# Fitting a nanobody to a bacterial GNAT family N-acetyltransferase

This site on a bacterial GNAT family N-acetyltransferase poses two chemical problems at once. A binder must match the backbone hydrogen-bonding groups of a β-strand while fitting its side chains against a surface that mixes hydrophobic and charged residues.

Target sequence: MSLPSGHYRILAYRGFHDLPRLMWVADEASRQWLLDCPFDDALDDYAAEYRVHTMGTDVERAVEPWEKHALGLLAMVGTVPVAALHFDATHRASFHLT

Starting nanobody: EVQLQASGGGFVQPGGSLRLSCAASGSSFSSYSIGWFRQAPGKEREFVSAISGGGSGTSYYADSVKGRFTISRDNSKNTVYLQMNSLRAEDTATYYCAPWFRGWILVAEKYWGQGTQVTVSS

Predicted structure:
């Protein structure tokens, strides 16, 4: 399942460096996703893509996104280029994906 | 979905005390970590204190409140408390409680209720 085009709300984030490098987001259908943009030691820079993870059907039931991500419980379903995300002026609240 | 309600604010003189309460609904309250945050007019919301879930009850404090504020929880009442002693004018703010994820910043407004006003003034 690929990440749909459209507007996304950032519900929470961690690891801000110019952009949120780990973020929990909701699409227009209120489906939730976790996006992480890892630091690449070989490049001495952040990757050019977010890895996209589905939150699954249990996400509302008290297991925090950080805990699921840290335990490897989220399913990675693809990637999206960082350049495809057009953030709001603060880079912290929302983005549009074309 | 967890819903949290802060209460117990009021007017108090410098040096005084207040106890804030954060009541939660939901059967999984004991596993949630809960944080207190505050926002004064014209300032960004800032972290005050947090208490971990899962039975350990580890407490965390911003440097500005260490030694004056004490966080605790009563899982039988689904409530977290913030005991605020030795209050100062700079503690004046609206206080909010929310789920706390160490290292994460919560953006969605659904996590932030109406808050409770604390005013420290002579």
């Amino acid at each position: 399942m690929s990440l749909p085009s459209g507007h996304y709300r950032i519900l929470a984030y961690r690891g801000f460096h110019d952009l949120p490098r780990l973020m929990w987001v909701a699409d227009e259908a209120s489906r939730q996703w976790l996006l992480d943009c890892p630091f690449d030691d070989a490049l001495d820079d952040y990757a050019a893509e977010y890895r996209v993870h589905t939150m699954g059907t249990d996400v509302e039931r008290a297991v925090e996104p950080w805990e699921k991500h840290a335990l490897g419980l989220l399913a990675m379903v693809g990637t999206v280029p960082v350049a495809a995300l057009h953030f709001d002026a603060t880079h912290r609240a929302s983005f549009h994906l074309t | 979905e967890v819903q949290l309600q802060a209460s117990g604010g009021g007017f108090v003189q410098p040096g005084g005390s207040l106890r804030l309460s954060c009541a939660a609904s939901g059967s999984s309250f004991s596993s949630y970590s809960i944080g207190w945050f505050r926002q004064a007019p014209g300032k960004e919301r800032e972290f005050v204190s947090a208490i971990s879930g899962g039975g350990s009850g580890t407490s965390y404090y911003a440097d500005s409140v260490k030694g004056r504020f004490t966080i605790s929880r009563d899982n039988s009442k689904n409530t977290v408390y913030l005991q605020m002693n030795s209050l100062r004018a700079e503690d004046t703010a609206t206080y909010y409680c929310a789920p706390w994820f160490r290292g994460w910043i919560l953006v969605a407004e659904k996590y932030w209720g109406q808050g409770t006003q604390v005013t420290v003034s002579s």

Numbering runs sequentially along each chain, without an antibody scheme. The nanobody's third binding loop, CDR3, lies along the target strand bearing Leu11 and Tyr13 and reaches target Glu64 and Trp66. Each mutant is built from, and compared with, the parent sequence, meaning the best design so far. All structures and effects on binding here come from computation, not experiment.

## 1. Tyr32→Trp/Gly103→Pro/Val107→Tyr

Binder Tyr32, in CDR1, grazes target Glu64, and Gly103 grazes target Tyr13 and Arg14. Val107 rests against target Ile10, Leu11 and Tyr13, pairing backbones with Leu11. Together the changes are predicted to weaken binding greatly, leaving no reliable pose. Proline may distort the loop, but its effect is not isolated.

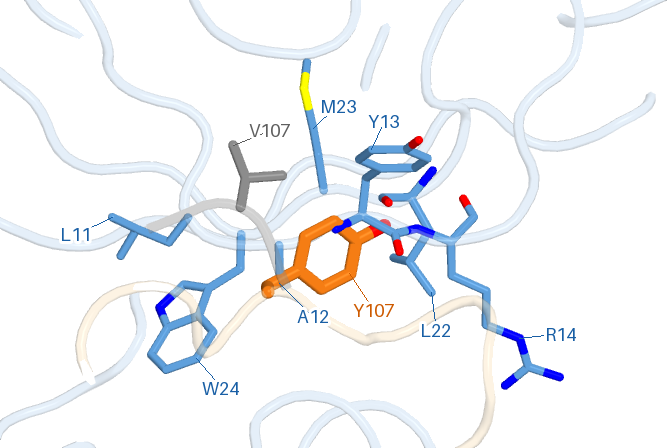
Val107→Tyr overlaid on the parent pose near target Leu11 and Tyr13, with the old side chain gray, the new orange and the target blue. Only one of the repeated predictions is pictured each time, with dashes for its possible hydrogen bonds; only those that persist from model to model count as bonds in the text.

## 2. Arg102→Lys

Arg102, in CDR3, only brushes target Arg14. Predicted binding is essentially unchanged, so the parent sequence stays. Lysine keeps both the positive charge and the glancing contact, which probably explains the tolerance.

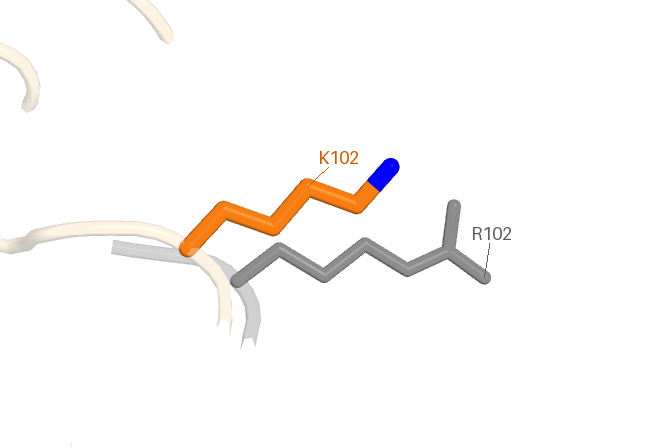
Arg102→Lys, with no target residue near enough to draw.

## 3. Gly103→Tyr/Trp104→Tyr/Val107→Met

Gly103 and Val107 lie along the target strand, while Trp104 nestles against target Ala12, Tyr13, Arg14, Leu22, Met23 and Trp66. This mutant is predicted to weaken binding sharply and cannot be placed with confidence. Any of the three changes could spoil the fit.

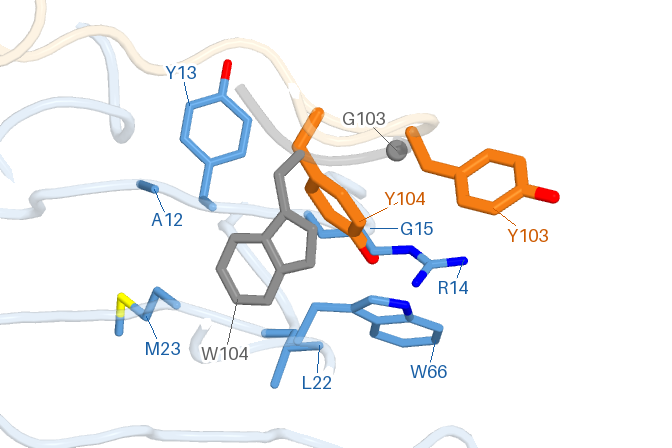
Trp104→Tyr/Gly103→Tyr overlaid on the parent pose near target Arg14, Leu22 and Trp66.

## 4. Ser52→Thr/Arg102→Lys/Val107→Leu

Ser52, in CDR2, has no lasting target contact, Arg102 skims target Arg14, and Val107 meets target Ile10, Leu11 and Tyr13. The combination is predicted to strengthen binding greatly and becomes the parent sequence.

The pose shifts, and binder Leu106 now reaches target Trp66. Leu107 retains valine's partners and backbone bond, while Thr52 and Lys102 make no persistent contact. Leucine may fill the hydrophobic patch better, although the gain cannot be assigned to one change.

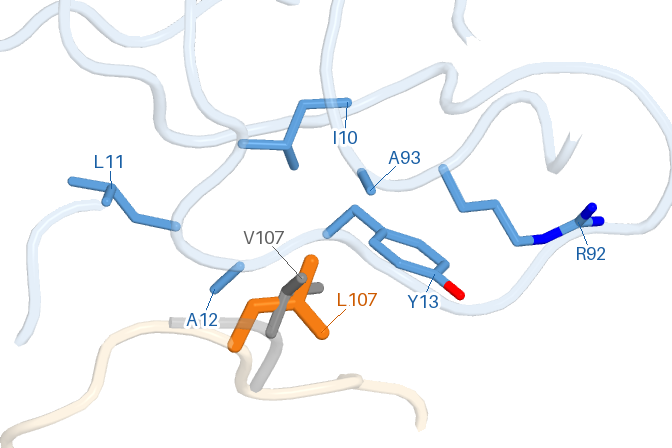
Val107→Leu among target Ile10, Leu11, Tyr13, Arg92 and Ala93.

## 5. Gly103→Gln

In the new parent sequence, Gly103 forms a backbone hydrogen bond with target Gly15. Glutamine is predicted to weaken binding severely, and no dependable pose emerges. This close approach probably needs glycine's small size or its unusual range of backbone angles.

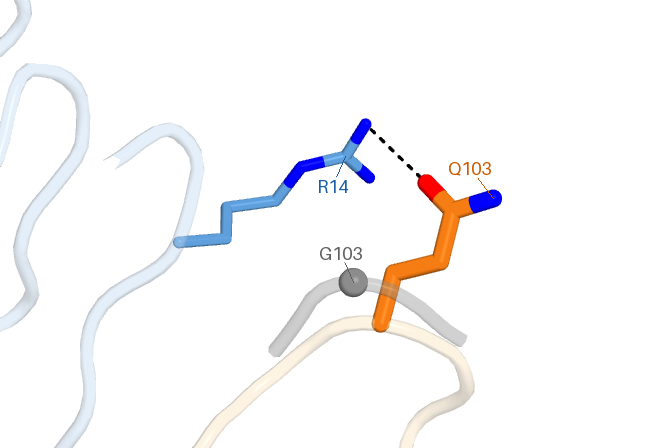
Gly103→Gln beside target Arg14.

## 6. Gly103→Asp/Trp104→Leu/Leu106→Met

Gly103 bonds to target Gly15, Trp104 spans from the target strand to Trp66, and Leu106 also touches that tryptophan. Predicted binding weakens greatly, with no settled pose. Losing glycine may be enough, given mutant 5, though the other changes could contribute.

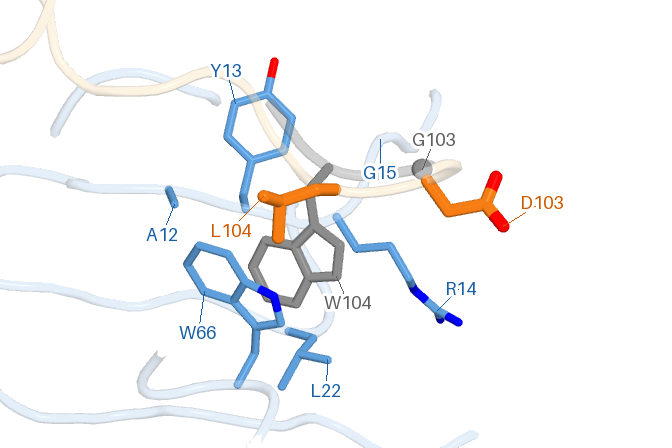
Trp104→Leu/Gly103→Asp overlaid on the parent pose near target Gly15, Leu22 and Trp66.

## 7. Phe101→Leu/Trp104→Phe/Ile105→Val

Phe101 lies against target Glu64 and Trp66, Trp104 covers the patch around target Leu22, and Ile105 pairs backbones with target Tyr13. Shrinking all three is predicted to weaken binding markedly. No trustworthy pose remains, so lost hydrophobic packing is only a plausible explanation.

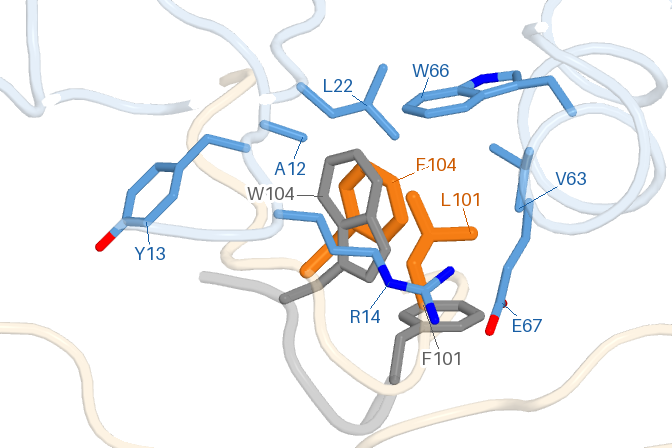
Trp104→Phe/Phe101→Leu near target Arg14, Leu22 and Trp66.

## 8. Phe101→Tyr/Ile105→Leu/Ala108→Phe

Phe101 contacts target Glu64 and Trp66, while Ile105 and Ala108 pack and hydrogen-bond against target Tyr13 and Leu11, respectively. A large weakening of binding is predicted, and the binder's placement becomes uncertain. Phenylalanine might crowd the paired strands at 108, but it is not tested alone.

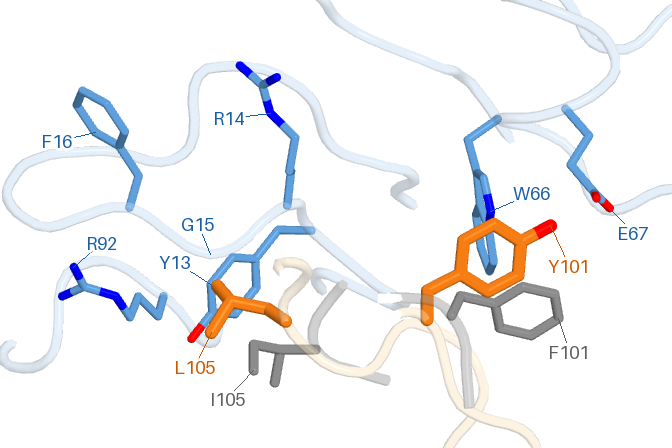
Phe101→Tyr/Ile105→Leu overlaid on the parent pose near target Tyr13 and Trp66.

## 9. Phe101→Asp/Ile105→Val/Tyr111→Asn

Phe101 touches target Glu64 and Trp66, and Ile105 touches target Tyr13. Tyr111 leans on target Trp24 and Glu64, hydrogen-bonding to the latter. These changes are predicted to weaken binding drastically, without a credible pose. Removing two rings and putting a negative charge near Glu64 could both hurt.

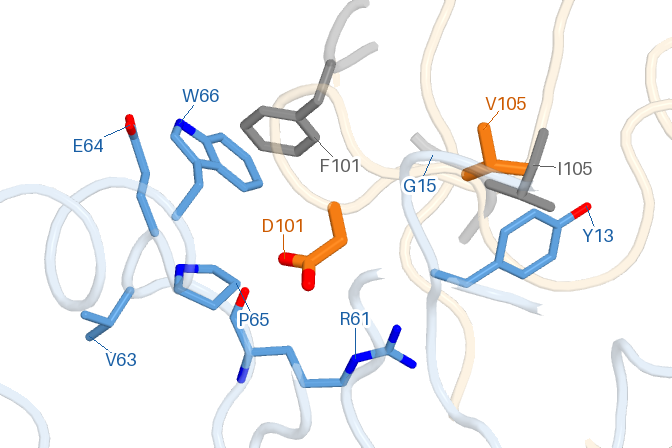
Ile105→Val/Phe101→Asp near target Tyr13, Glu64 and Trp66.

## 10. Trp104→Leu

Trp104 contacts target Ala12, Tyr13, Arg14, Leu22 and Trp66. Leucine alone is predicted to weaken binding greatly, and the pose is no longer well defined. Hydrophobicity seems insufficient here, as leucine probably cannot bridge the target's strands and helix the way a broad indole ring does.

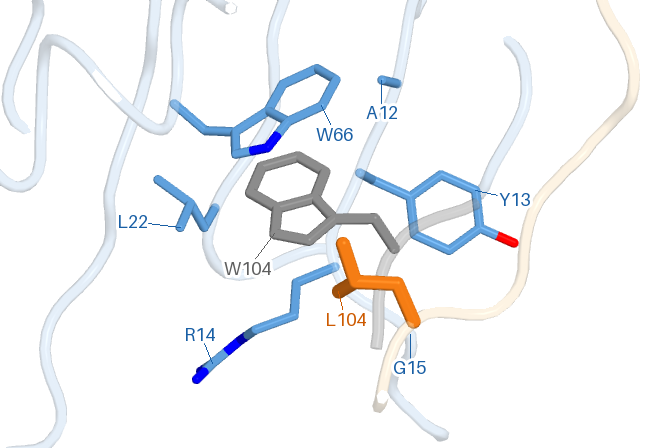
Trp104→Leu overlaid on the parent pose near target Ala12, Leu22 and Trp66.

## 11. Ile105→Pro

Ile105 sits against target Tyr13, and their backbones share a hydrogen bond. With proline, predicted binding is far weaker and no reliable complex forms. Proline lacks an amide hydrogen and constrains the backbone, so it likely disrupts strand pairing.

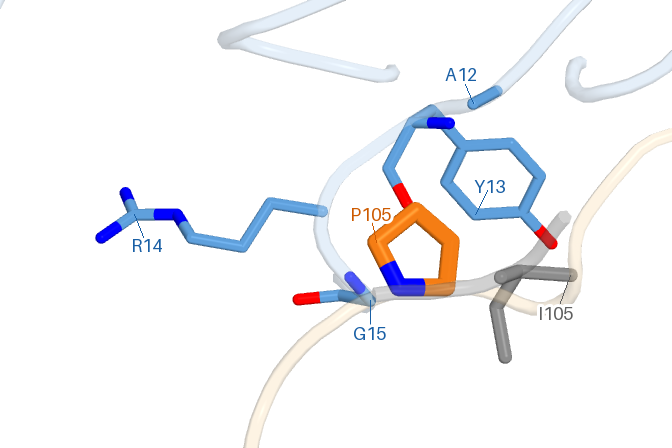
Ile105→Pro overlaid on the parent pose beside target Ala12 through Gly15.

## 12. Trp104→Arg/Leu107→Ile/Ala108→Gly

Trp104 lies against target Arg14, Leu22 and their neighbours, while Leu107 and Ala108 both bond to the backbone of target Leu11. The trio is predicted to weaken binding steeply, leaving the pose unresolved. Repulsion from Arg14 and a more flexible strand are possible causes that cannot be separated here.

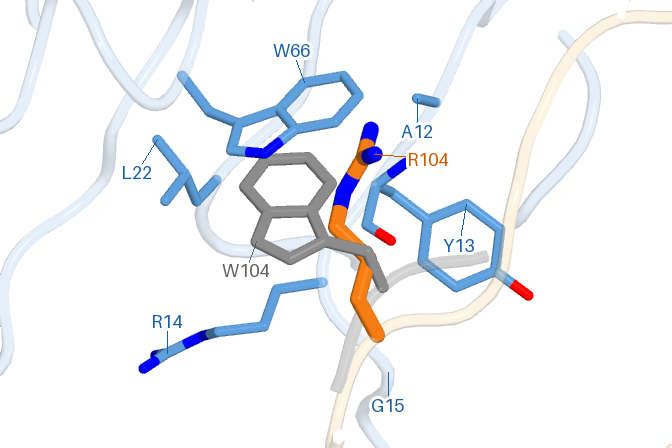
Trp104→Arg overlaid on the parent pose near target Arg14, Leu22 and Trp66.

## 13. Tyr32→Arg

Tyr32 now just brushes target Ala62. Arginine is predicted to strengthen binding and joins the parent sequence. It lightly touches target Ala62 and Glu67, and binder Phe101 gains contact with Glu67. Attraction to that glutamate may help, though such marginal contacts leave the reason uncertain.

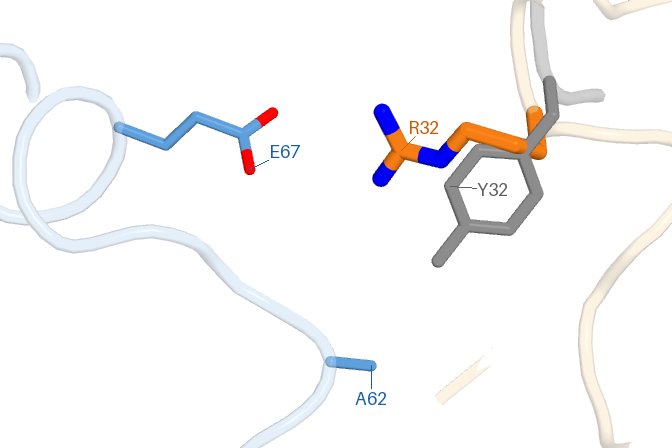
Tyr32→Arg near target Ala62 and Glu67.

## 14. Leu107→Phe

Leu107 rests on target Ile10, Leu11 and Tyr13. Predicted binding strengthens with phenylalanine, which is carried forward. The ring keeps those contacts and the backbone bond to Leu11, and also reaches target Arg92 and Ala93. Binder Ala108 gains target Trp24, while Phe101 loses target Glu67. The larger ring probably helps by packing against both the strand and the adjacent loop.

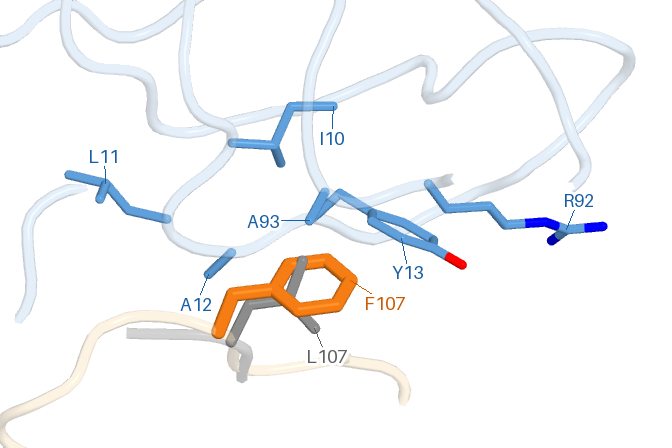
Leu107→Phe among target Ile10, Tyr13, Arg92 and Ala93.

## 15. Tyr111→Ile

Tyr111 presses against target Trp24 and Glu64 and hydrogen-bonds to that glutamate. The change is predicted to weaken binding greatly, with no convincing pose. Isoleucine offers neither a flat ring nor a hydroxyl, and either loss could matter.

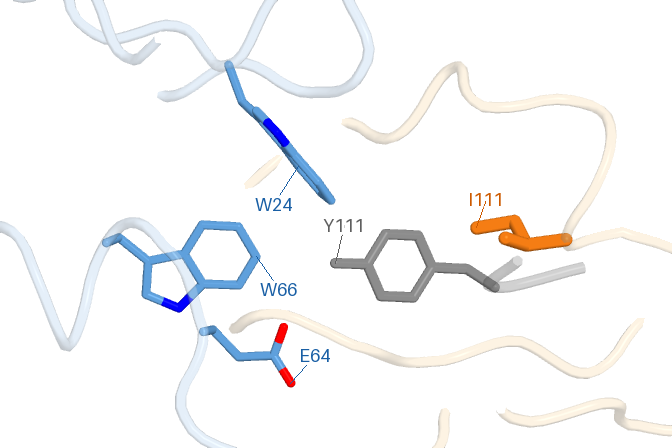
Tyr111→Ile near target Trp24, Glu64 and Trp66.

## 16. Ile105→Val

Ile105 meets target Tyr13 through packing and a backbone hydrogen bond. Valine leaves predicted binding about level, and the parent sequence keeps isoleucine. Both interactions survive, suggesting that either β-branched residue suits the strand. The losses in mutants 7 and 9 therefore probably arise from their other changes.

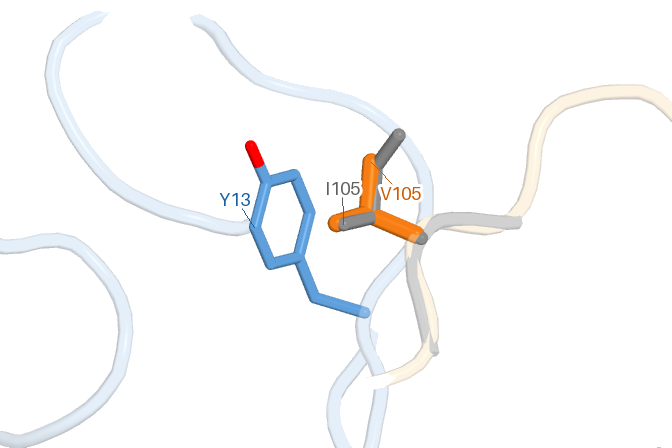
Ile105→Val beside target Tyr13.

## 17. Trp104→Phe

Trp104 still covers target Ala12, Tyr13, Arg14, Leu22 and Trp66. Phenylalanine is predicted to weaken binding sharply. The pose moves, and the smaller ring retains only Arg14 and Leu22. Taken with the leucine result, this suggests that the site needs the full reach of the indole.

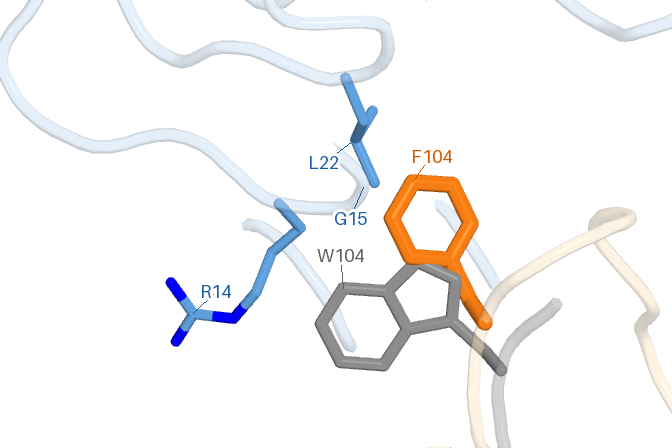
Trp104→Phe near target Arg14, Gly15 and Leu22, with the parent overlaid on the new pose.

## 18. Phe101→Asp/Phe107→Tyr/Tyr111→Val

Phe101 and Tyr111 both contact target Glu64, while Phe107 stretches from the target strand to Arg92 and Ala93. Binding is predicted to weaken greatly, and no pose is secure. Losing Tyr111 could suffice, as mutant 15 suggests, so the effect of a hydroxyl at 107 remains unknown.

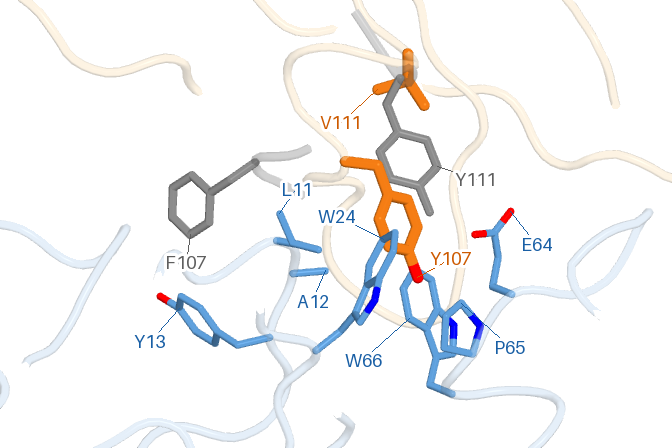
Phe107→Tyr/Tyr111→Val overlaid on the parent pose near target Tyr13, Trp24 and Glu64.

## What this target wants from a binder

The best design is mutant 14, which carries Tyr32→Arg/Ser52→Thr/Arg102→Lys/Val107→Phe relative to the start. It is predicted to bind far more strongly than the starting nanobody, through a confidently modelled interface.

Final sequence: EVQLQASGGGFVQPGGSLRLSCAASGSSFSSRSIGWFRQAPGKEREFVSAITGGGSGTSYYADSVKGRFTISRDNSKNTVYLQMNSLRAEDTATYYCAPWFKGWILFAEKYWGQGTQVTVSS

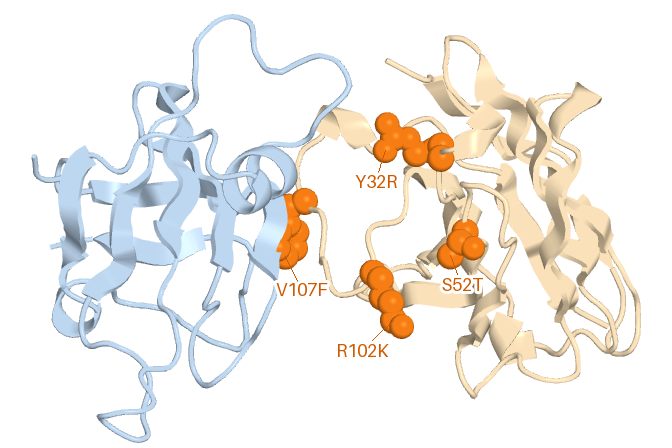
The final complex, with the target pale blue, the binder pale orange and side chains that differ from the start as orange spheres.

The predictions favor a CDR3 that pairs its backbone with target Leu11 and Tyr13 through positions 105, 107 and 108. Isoleucine or valine serves at 105, phenylalanine outperforms leucine at 107, and alanine fits at 108, where alternatives appear only in combinations. Beside this strand, the predictions favor glycine at 103 and tryptophan at 104.

Binder Phe101 and Leu106 cover target Trp66, though neither is changed alone. Target Glu64 takes a hydrogen bond from binder Tyr111 and a salt bridge from Lys110, and arginine is favored over tyrosine at 32, near target Glu67.

The changes to avoid, on these predictions, are a larger residue at 103, a smaller one at 104, proline at 105 and loss of the tyrosine at 111.